Mutating a nanobody against hydroxyisourate hydrolase

The target is hydroxyisourate hydrolase: MPKPKPDAVNRAVALAEQLANRSAAAKPQQSSSTAMAQKRPPITCHVLDTTAGRPAASIPVSLTLLSPYGPSTPLSATTNGDGRVTAWAAPAGDPTTLEEIFHNIKAHEESGEHAEMVWALRFETKAYWEQRGVQAFFPEVEIKFVVRGRDEHYHVPLLLGPFNYTTYRGS

The starting nanobody is: EVQLVESGGGLVQPGGSLTLSCAASGFTFSAFLMAWYRQAPGKKRELVAYITIGGSTVYMKSVKGRFTISRDNAKNSVYLQMNSLRAEDTAVYYCAALALEDFEMYWGQGTLVTVSS

This is the structural model for those sequences.
């Protein structure tokens, strides 16, 4: 551990783990979210296979906090049938949710309103192309982006081709 | 409701040219990425080109330098200029629109291009 201080974020994450430990390690997935409005996570993404013009399903995706105090243990997901990630799984044995990480960092960085985080999404696209008989140029796609305090949601679309890709900040 | 109507397809000899047009309605055209796809007999649909709301373009390798995608936001239209046509360009060509905010993809009915001597 070269020079990052053991810090309020590390202590806050440890406390959140202790508080979350009173419940099952993984929450059951909500069935359809029909009874109440389901709040989307603060970071979502979507993958379109531009060669076919359709969603790219079953792509493993990891999400890592790079700054401050990074890198974190990645959260994980897999794109669904619509090519979307709408929920993140914490690593085994660590029930801290993306929402708790956002809350804890904003609470401990200066004013919270001006907290700045850097995150990376990593899309494991190699197998997707191999299953389609395509040898892609990129071994994976990684997108680094800035999260600033006031916004509660960041959507990161990926227009995926085997020899190009495009990303932008979505809504 | 979103509608995309292609026109300009037809029979052309190798080395010839065609211009495809796509008239769009039912949405704010300037807020959409626009694309052309094609499907040849017995093949999967494939991207030909797209053009972003800012005018940046992407082409498949086999058409780059021969085809040009363009858009006219005042006329709610996207175009594909096809030059130096080859037999392998024979396909049904589809106009497509991608809503960047909700990532929805809308399709036209297609226009046939046949390149044959």
């Amino acid at each position: 551990m070269p020079k990052p201080k053991p810090d309020a974020v590390n202590r806050a994450v440890a406390l959140a783990e202790q508080l979350a430990n009173r419940s099952a390690a993984a929450k059951p997935q909500q069935s359809s979210s029909t009874a109440m409005a389901q709040k989307r996570p603060p970071i979502t993404c979507h993958v379109l296979d531009t060669t076919a013009g359709r969603p790219a399903a079953s792509i493993p995706v990891s999400l890592t906090l790079l700054s401050p105090y990074g890198p974190s243990t990645p959260l994980s997901a897999t794109t669904n049938g619509d090519g979307r990630v709408t929920a993140w799984a914490a690593p085994a044995g660590d029930p801290t949710t993306l929402e708790e990480i956002f809350h804890n960092i904003k609470a401990h960085e200066e004013s919270g309103e001006h907290a700045e985080m850097v995150w990376a999404l990593r899309f494991e696209t190699k197998a997707y192309w191999e299953q389609r008989g395509v040898q892609a140029f990129f071994p994976e796609v990684e997108i680094k982006f800035v999260v600033r305090g006031r916004d509660e949601h960041y959507h990161v679309p990926l227009l995926l081709g085997p020899f190009n890709y495009t990303t932008y900040r979505g809504s | 409701e979103v509608q995309l109507v292609e026109s300009g397809g037809g029979l052309v000899q190798p080395g010839g040219s065609l211009t495809l047009s796509c008239a769009a309605s039912g949405f704010t055209f300037s807020a959409f990425l626009m694309a052309w796809y094609r499907q040849a007999p017995g093949k999967k649909r494939e991207l030909v080109a797209y053009i972003t709301i800012g005018g940046s373009t992407v082409y498949m390798k086999s058409v780059k330098g021969r085809f040009t995608i363009s858009r006219d936001n005042a006329k709610n239209s996207v175009y594909l200029q096809m030059n130096s046509l080859r037999a392998e360009d024979t396909a049904v060509y589809y106009c497509a629109a991608l809503a960047l905010e909700d990532f929805e993809m809308y399709w036209g009915q297609g226009t046939l291009v046949t390149v044959s001597s």

All structures and binding effects here are predicted from modelled interfaces, and none is measured.

Step 1. F103Y adds a hydroxyl to the binder's Phe103 (each chain is numbered sequentially), a CDR3 residue lying against target His46, Val47, Leu48, Pro157 and Leu159. With F103Y installed, the binder is predicted to prove inferior, so the starting design remains the running best. The variant cannot be placed reliably, which leaves the cause unclear.

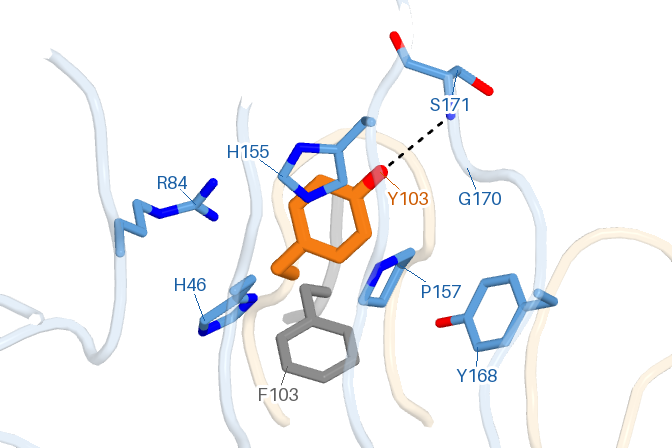
F103Y, with the old side chain gray, the new one orange, and target residues including His46, His155 and Pro157 blue. These views use one predicted model apiece and draw its polar contacts as dashes; some don't hold up in repeat predictions, and the text doesn't count them.

Step 2. E101K reverses the charge of CDR3's Glu101, which only grazes target Ser171. The computed outcome is a binder likely looser than the running best, and the mutation is dropped. Lys101 grazes the same serine while the binder shifts position, so its contacts do not explain the loss.

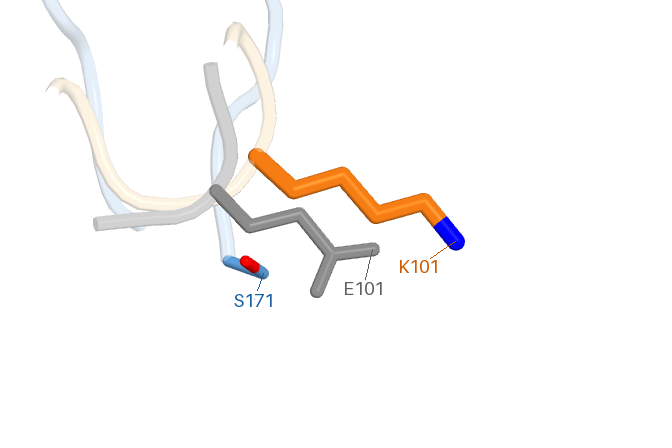
E101K beside target Ser171.

Step 3. A99S, F103Y and M105F change CDR3 together. Ala99 has no lasting contact, Phe103 covers the target's His46 patch, and Met105 rests on target Leu48. It seems from the prediction that this variant binds more strongly, and it becomes the running best. The binder shifts, and Tyr103 meets target His46, Leu48, His155 and Pro157 while hydrogen bonding to the Ser171 backbone. Phe105 spans target Leu48, Gly53 and Arg54, and Ser99 stays free. Since F103Y alone fared worse, its companions may allow a fit that gives the hydroxyl a partner.

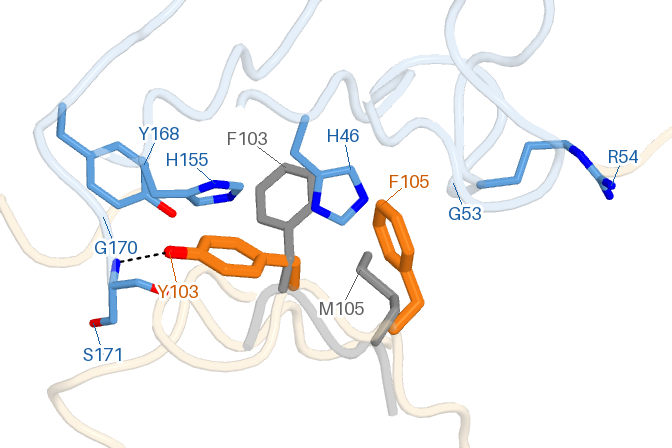
F103Y and M105F near target His46, Gly53, Arg54 and Ser171.

Step 4. L33V, L100W and F105A come together. CDR1's Leu33 brushes target Leu159, CDR3's Leu100 holds target Tyr168 through packing and a backbone hydrogen bond, and Phe105 covers target Leu48, Gly53 and Arg54. With these installed, the binder is predicted to prove far inferior, and none is kept. No dependable arrangement emerges; crowding at 100 and lost packing at 105 could both contribute.

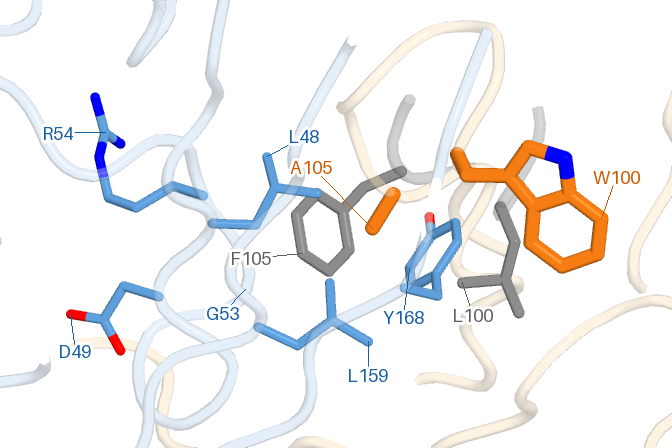
L100W and F105A overlaid on the earlier pose, with target Leu48, Arg54 and Tyr168.

Step 5. E101K returns, now that the binder's Glu101 has no stable contact. The computed outcome is a binder likely on par with the running best, so glutamate stays. Lys101 skims target Ser171, and the binder's Tyr50 loses its packing against target Thr50. Comparison with step 2 suggests that a mutation's cost depends on the surrounding design.

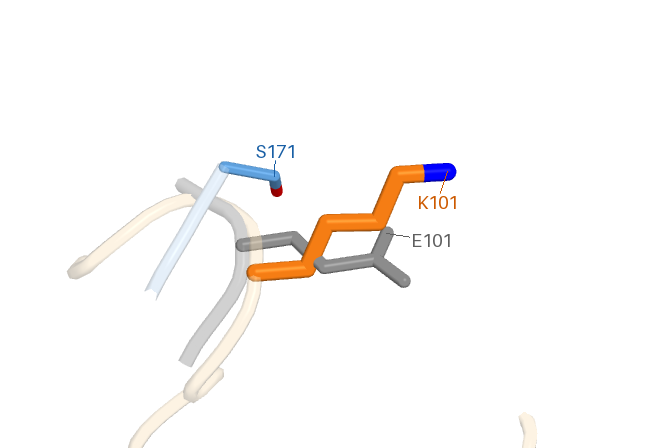
E101K near target Ser171, with the old binder overlaid on the new pose.

Step 6. G54D puts an acid in place of CDR2's Gly54, which has no regular partner on the target. It seems that the modelled variant binds about as strongly as the running best, and it is not adopted. The binder shifts, but Asp54 finds no partner either.

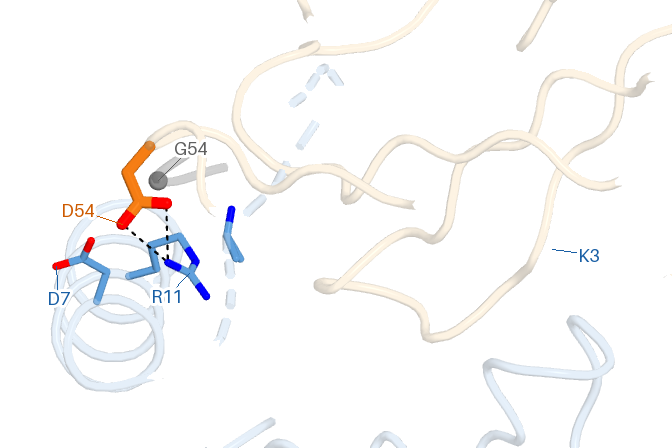
G54D with target Lys3, Asp7 and Arg11, the old binder overlaid on the new pose.

Step 7. Y50Q, Y103W and F105H replace three aromatics. CDR2's Tyr50 leans on target Thr50, Tyr103 links the target's His46 patch to Ser171, and Phe105 covers target Leu48, Gly53 and Arg54. With these installed, the binder is predicted to prove much weaker, and the running best stands. The complex is too uncertain to read, though extra bulk at 103 or polarity at 50 and 105 might spoil the packing.

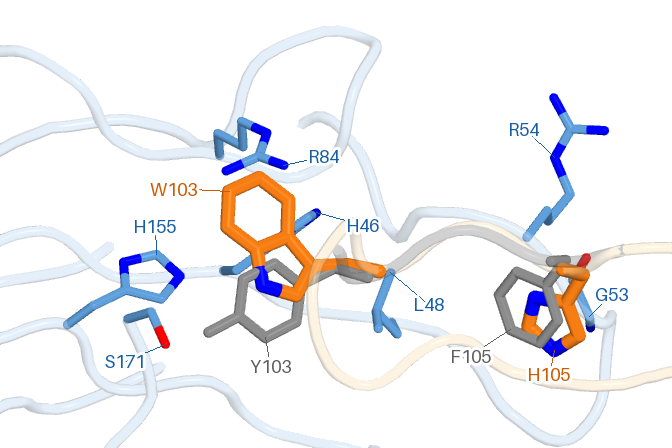
Y103W and F105H overlaid on the earlier pose, with target His46, Leu48 and Arg54.

Step 8. Y103H and F105L shrink the binder's Tyr103 and Phe105, which share target Leu48. The computed outcome is a binder likely far looser than the running best, and both are discarded. No trustworthy placement results. The smaller side chains may leave this surface poorly covered, but their effects cannot be separated.

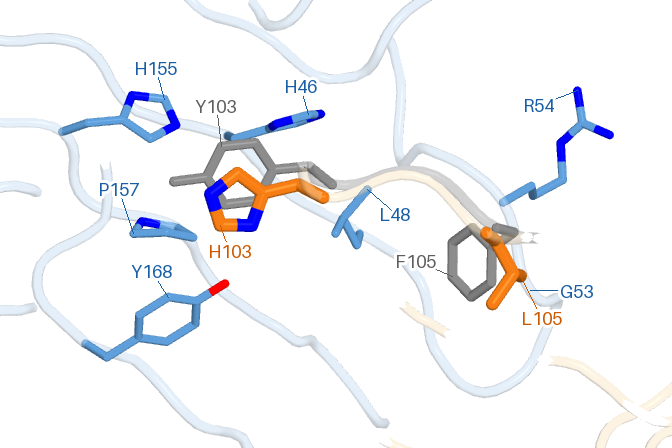
Y103H and F105L overlaid on the earlier pose, with target His46, Leu48 and Gly53.

Step 9. L100W alone enlarges the binder's Leu100, the partner of target Tyr168. It seems that the modelled variant binds far less strongly than the running best, so leucine stays. Trp100 still touches that tyrosine, but the backbone hydrogen bond disappears, the binder shifts, and its Tyr103 leaves target Leu48. The bulky indole probably keeps the loop from seating closely.

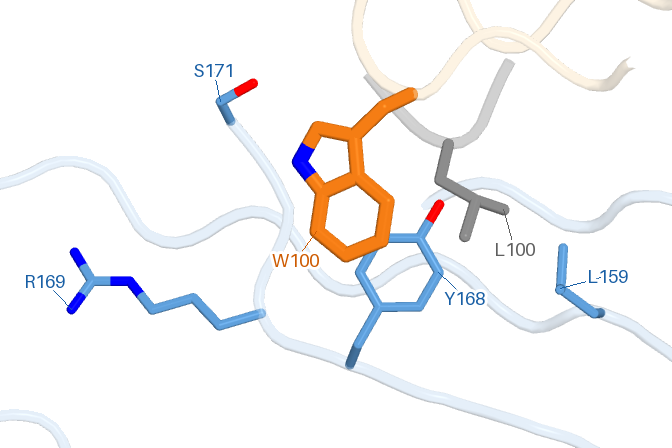
L100W among target Leu159, Tyr168, Arg169 and Ser171.

Step 10. L100Y, Y103N and F105V alter the CDR3 residues that cover target Tyr168, His46 and Gly53, respectively. With all three installed, the binder is predicted to prove greatly inferior, and they are dropped. Its position on the target is unresolved. A larger residue at 100 may crowd the loop as tryptophan seems to, while the other two mutations remove aromatic surface.

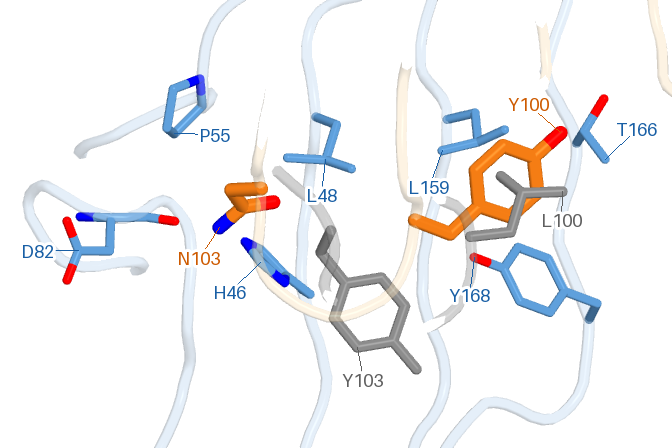
Y103N and L100Y overlaid on the earlier pose, with target His46, Leu48 and Tyr168.

Step 11. T52N and G55L change CDR2's Thr52 and Gly55, neither of which consistently reaches the target. The computed outcome is a binder likely tighter than the running best, and both are carried forward. Asn52 just brushes target Thr166 and Leu55 makes no lasting contact, so the contacts offer little explanation.

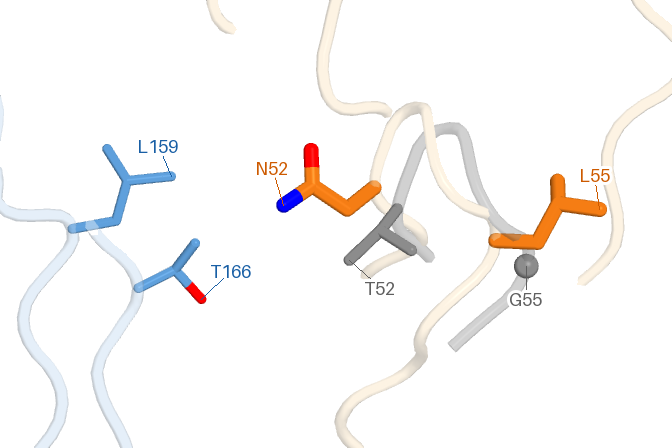
T52N and G55L with target Leu159 and Thr166.

Step 12. V58Y, L98F and D102Q span two loops. CDR2's Val58 rests on target Asn164, CDR3's Leu98 lies against target Leu48 and Leu159, and its Asp102 grazes target Arg84. It seems from the prediction that this variant binds less strongly, so the running best is unchanged. The new residues keep the same partners, but the binder's Tyr103 loses target Leu48. The larger Phe98 may nudge it aside, although no variant tests that mutation alone.

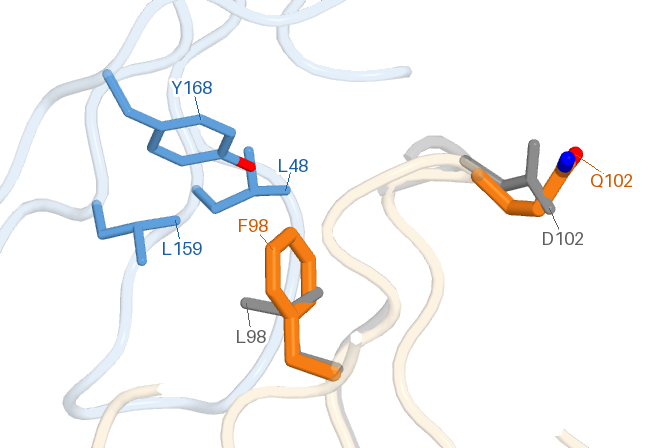
L98F and D102Q with target Leu48, Leu159 and Tyr168.

Step 13. V58N, Y103Q and F105W replace the valine on target Asn164 and the two rings that share target Leu48. With these installed, the binder is predicted to prove equivalent, and the running best is retained. Gln103 hydrogen bonds to target His46, His155 and Tyr168 while lying against His46, Leu48 and Pro157. Trp105 contacts only target Gly53, adding a hydrogen bond to its backbone, and Asn58 scarcely reaches target Asn164. The new hydrogen bonds plausibly offset the lost packing.

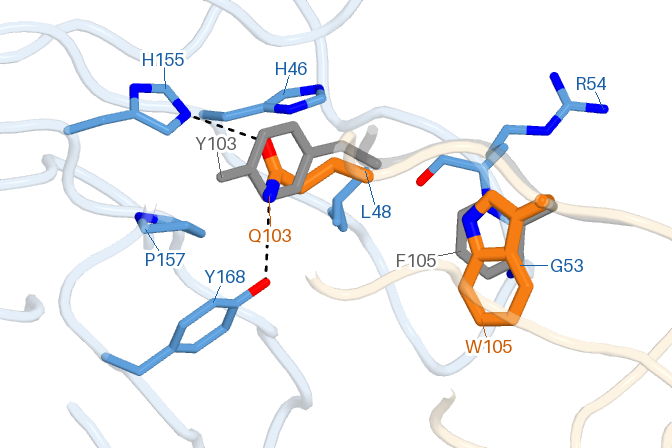
Y103Q and F105W near target His46, Gly53, His155 and Tyr168.

Step 14. F105M restores the original methionine where the binder's Phe105 covers target Leu48, Gly53 and Arg54. The computed outcome is a binder likely much looser than the running best, so phenylalanine stays. Met105 keeps the first two partners but misses the arginine. The binder's Tyr103 also loses target Leu48, though its Tyr50 gains a hydrogen bond to target Thr166. This single reversal suggests that the rigid ring both extends the contact and supports the fit at 103.

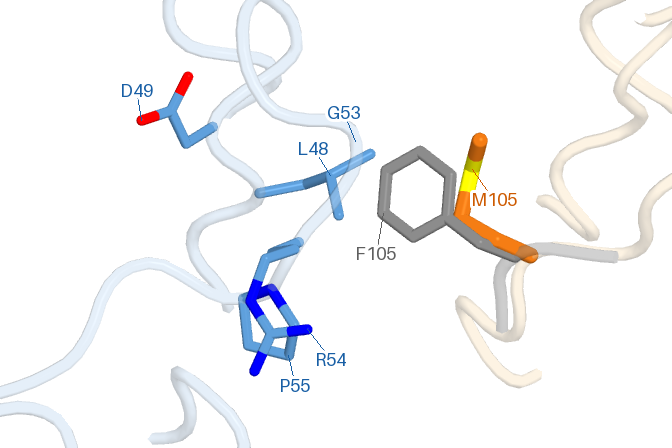
F105M near target Leu48, Gly53 and Arg54.

Step 15. Y50S and L98W shrink one binder residue and enlarge another. Tyr50 leans on target Thr50 and now hydrogen bonds to target Asn164, while Leu98 sits against target Leu48 and Leu159. It seems that the modelled variant binds far less strongly than the running best, and neither mutation is kept. With no reliable arrangement to inspect, lost tyrosine contacts and crowding at 98 are both possible causes.

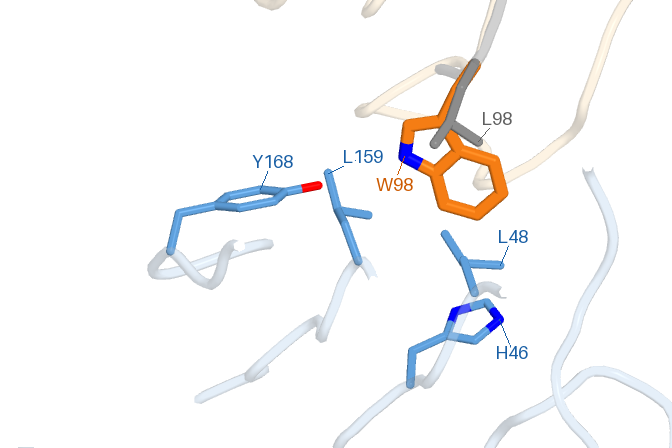
L98W overlaid on the earlier pose, with target His46, Leu48, Leu159 and Tyr168.

Step 16. N52L makes the binder's Asn52, which brushes target Thr166, hydrophobic. With N52L installed, the binder is predicted to prove equivalent, and asparagine stays. Leu52 makes the same glancing contact, suggesting that the amide is not essential.

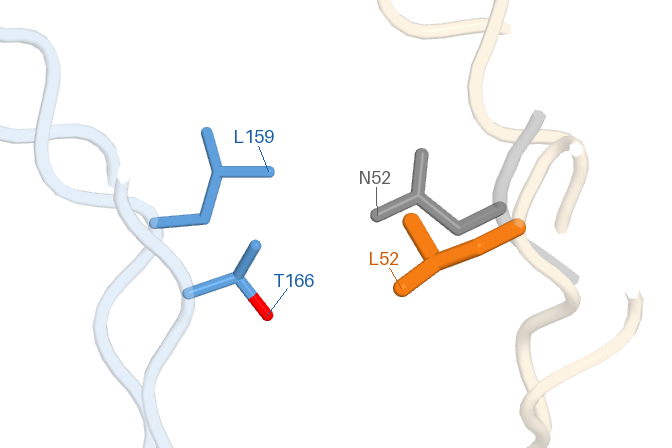
N52L with target Leu159 and Thr166.

Step 17. G54D is tried again, with the binder's Gly54 now near Asn52 and Leu55 but still lacking a stable target contact. The computed outcome is a binder likely tighter than the running best, and the mutation is kept. Asp54 gains no lasting contact that would explain this. Given step 6, the benefit may depend on the altered CDR2, perhaps through loop shape.

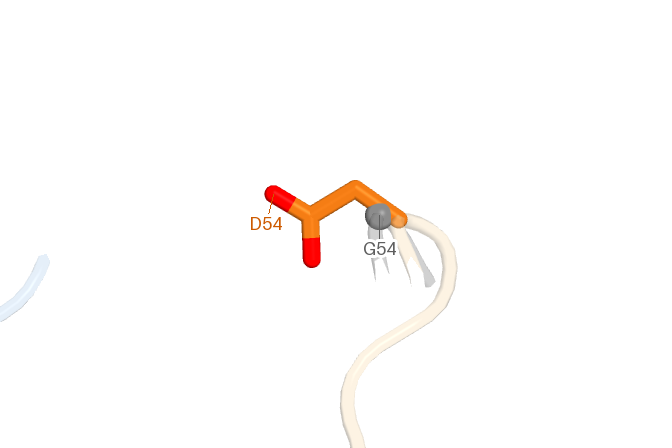
G54D, with no target residue close enough to draw.

The best design overall carries T52N, G54D, G55L, A99S, F103Y and M105F. Its interface is modelled with confidence, and it is predicted to bind far better than the start: EVQLVESGGGLVQPGGSLTLSCAASGFTFSAFLMAWYRQAPGKKRELVAYINIDLSTVYMKSVKGRFTISRDNAKNSVYLQMNSLRAEDTAVYYCAALSLEDYEFYWGQGTLVTVSS

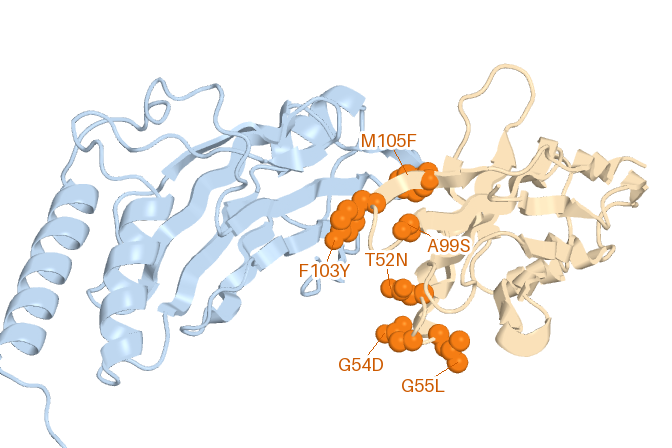
The final complex, with the target pale blue, the binder pale orange, and side chains that differ from the start as orange spheres.

Against this target, the predictions favor a CDR3 fitted closely around target Leu48. They favor leucine at binder positions 98 and 100, with the backbone of 100 bonded to target Tyr168. Position 103 suits a side chain that both packs and hydrogen bonds, paired with a large aromatic at 105 over target Gly53. Tyrosine with phenylalanine serves, and a variant containing glutamine with tryptophan does comparably.

Outside CDR3, the favored design keeps Tyr50 and Val58 against target Asn164. Its framework contributes too: Tyr37 and Leu47 hydrogen bond to the backbone of target Thr50 and Thr51, respectively, and Trp107 rests on target Gly53, although Arg45 lies near the like charge of target Arg54. The binder's Asn52, Asp54 and Leu55 are favored as a set despite little direct contact. The predictions argue against bulky rings at 100 and probably 98, smaller or more flexible residues at 105, and mutations that pull the binder's Tyr103 away from target Leu48.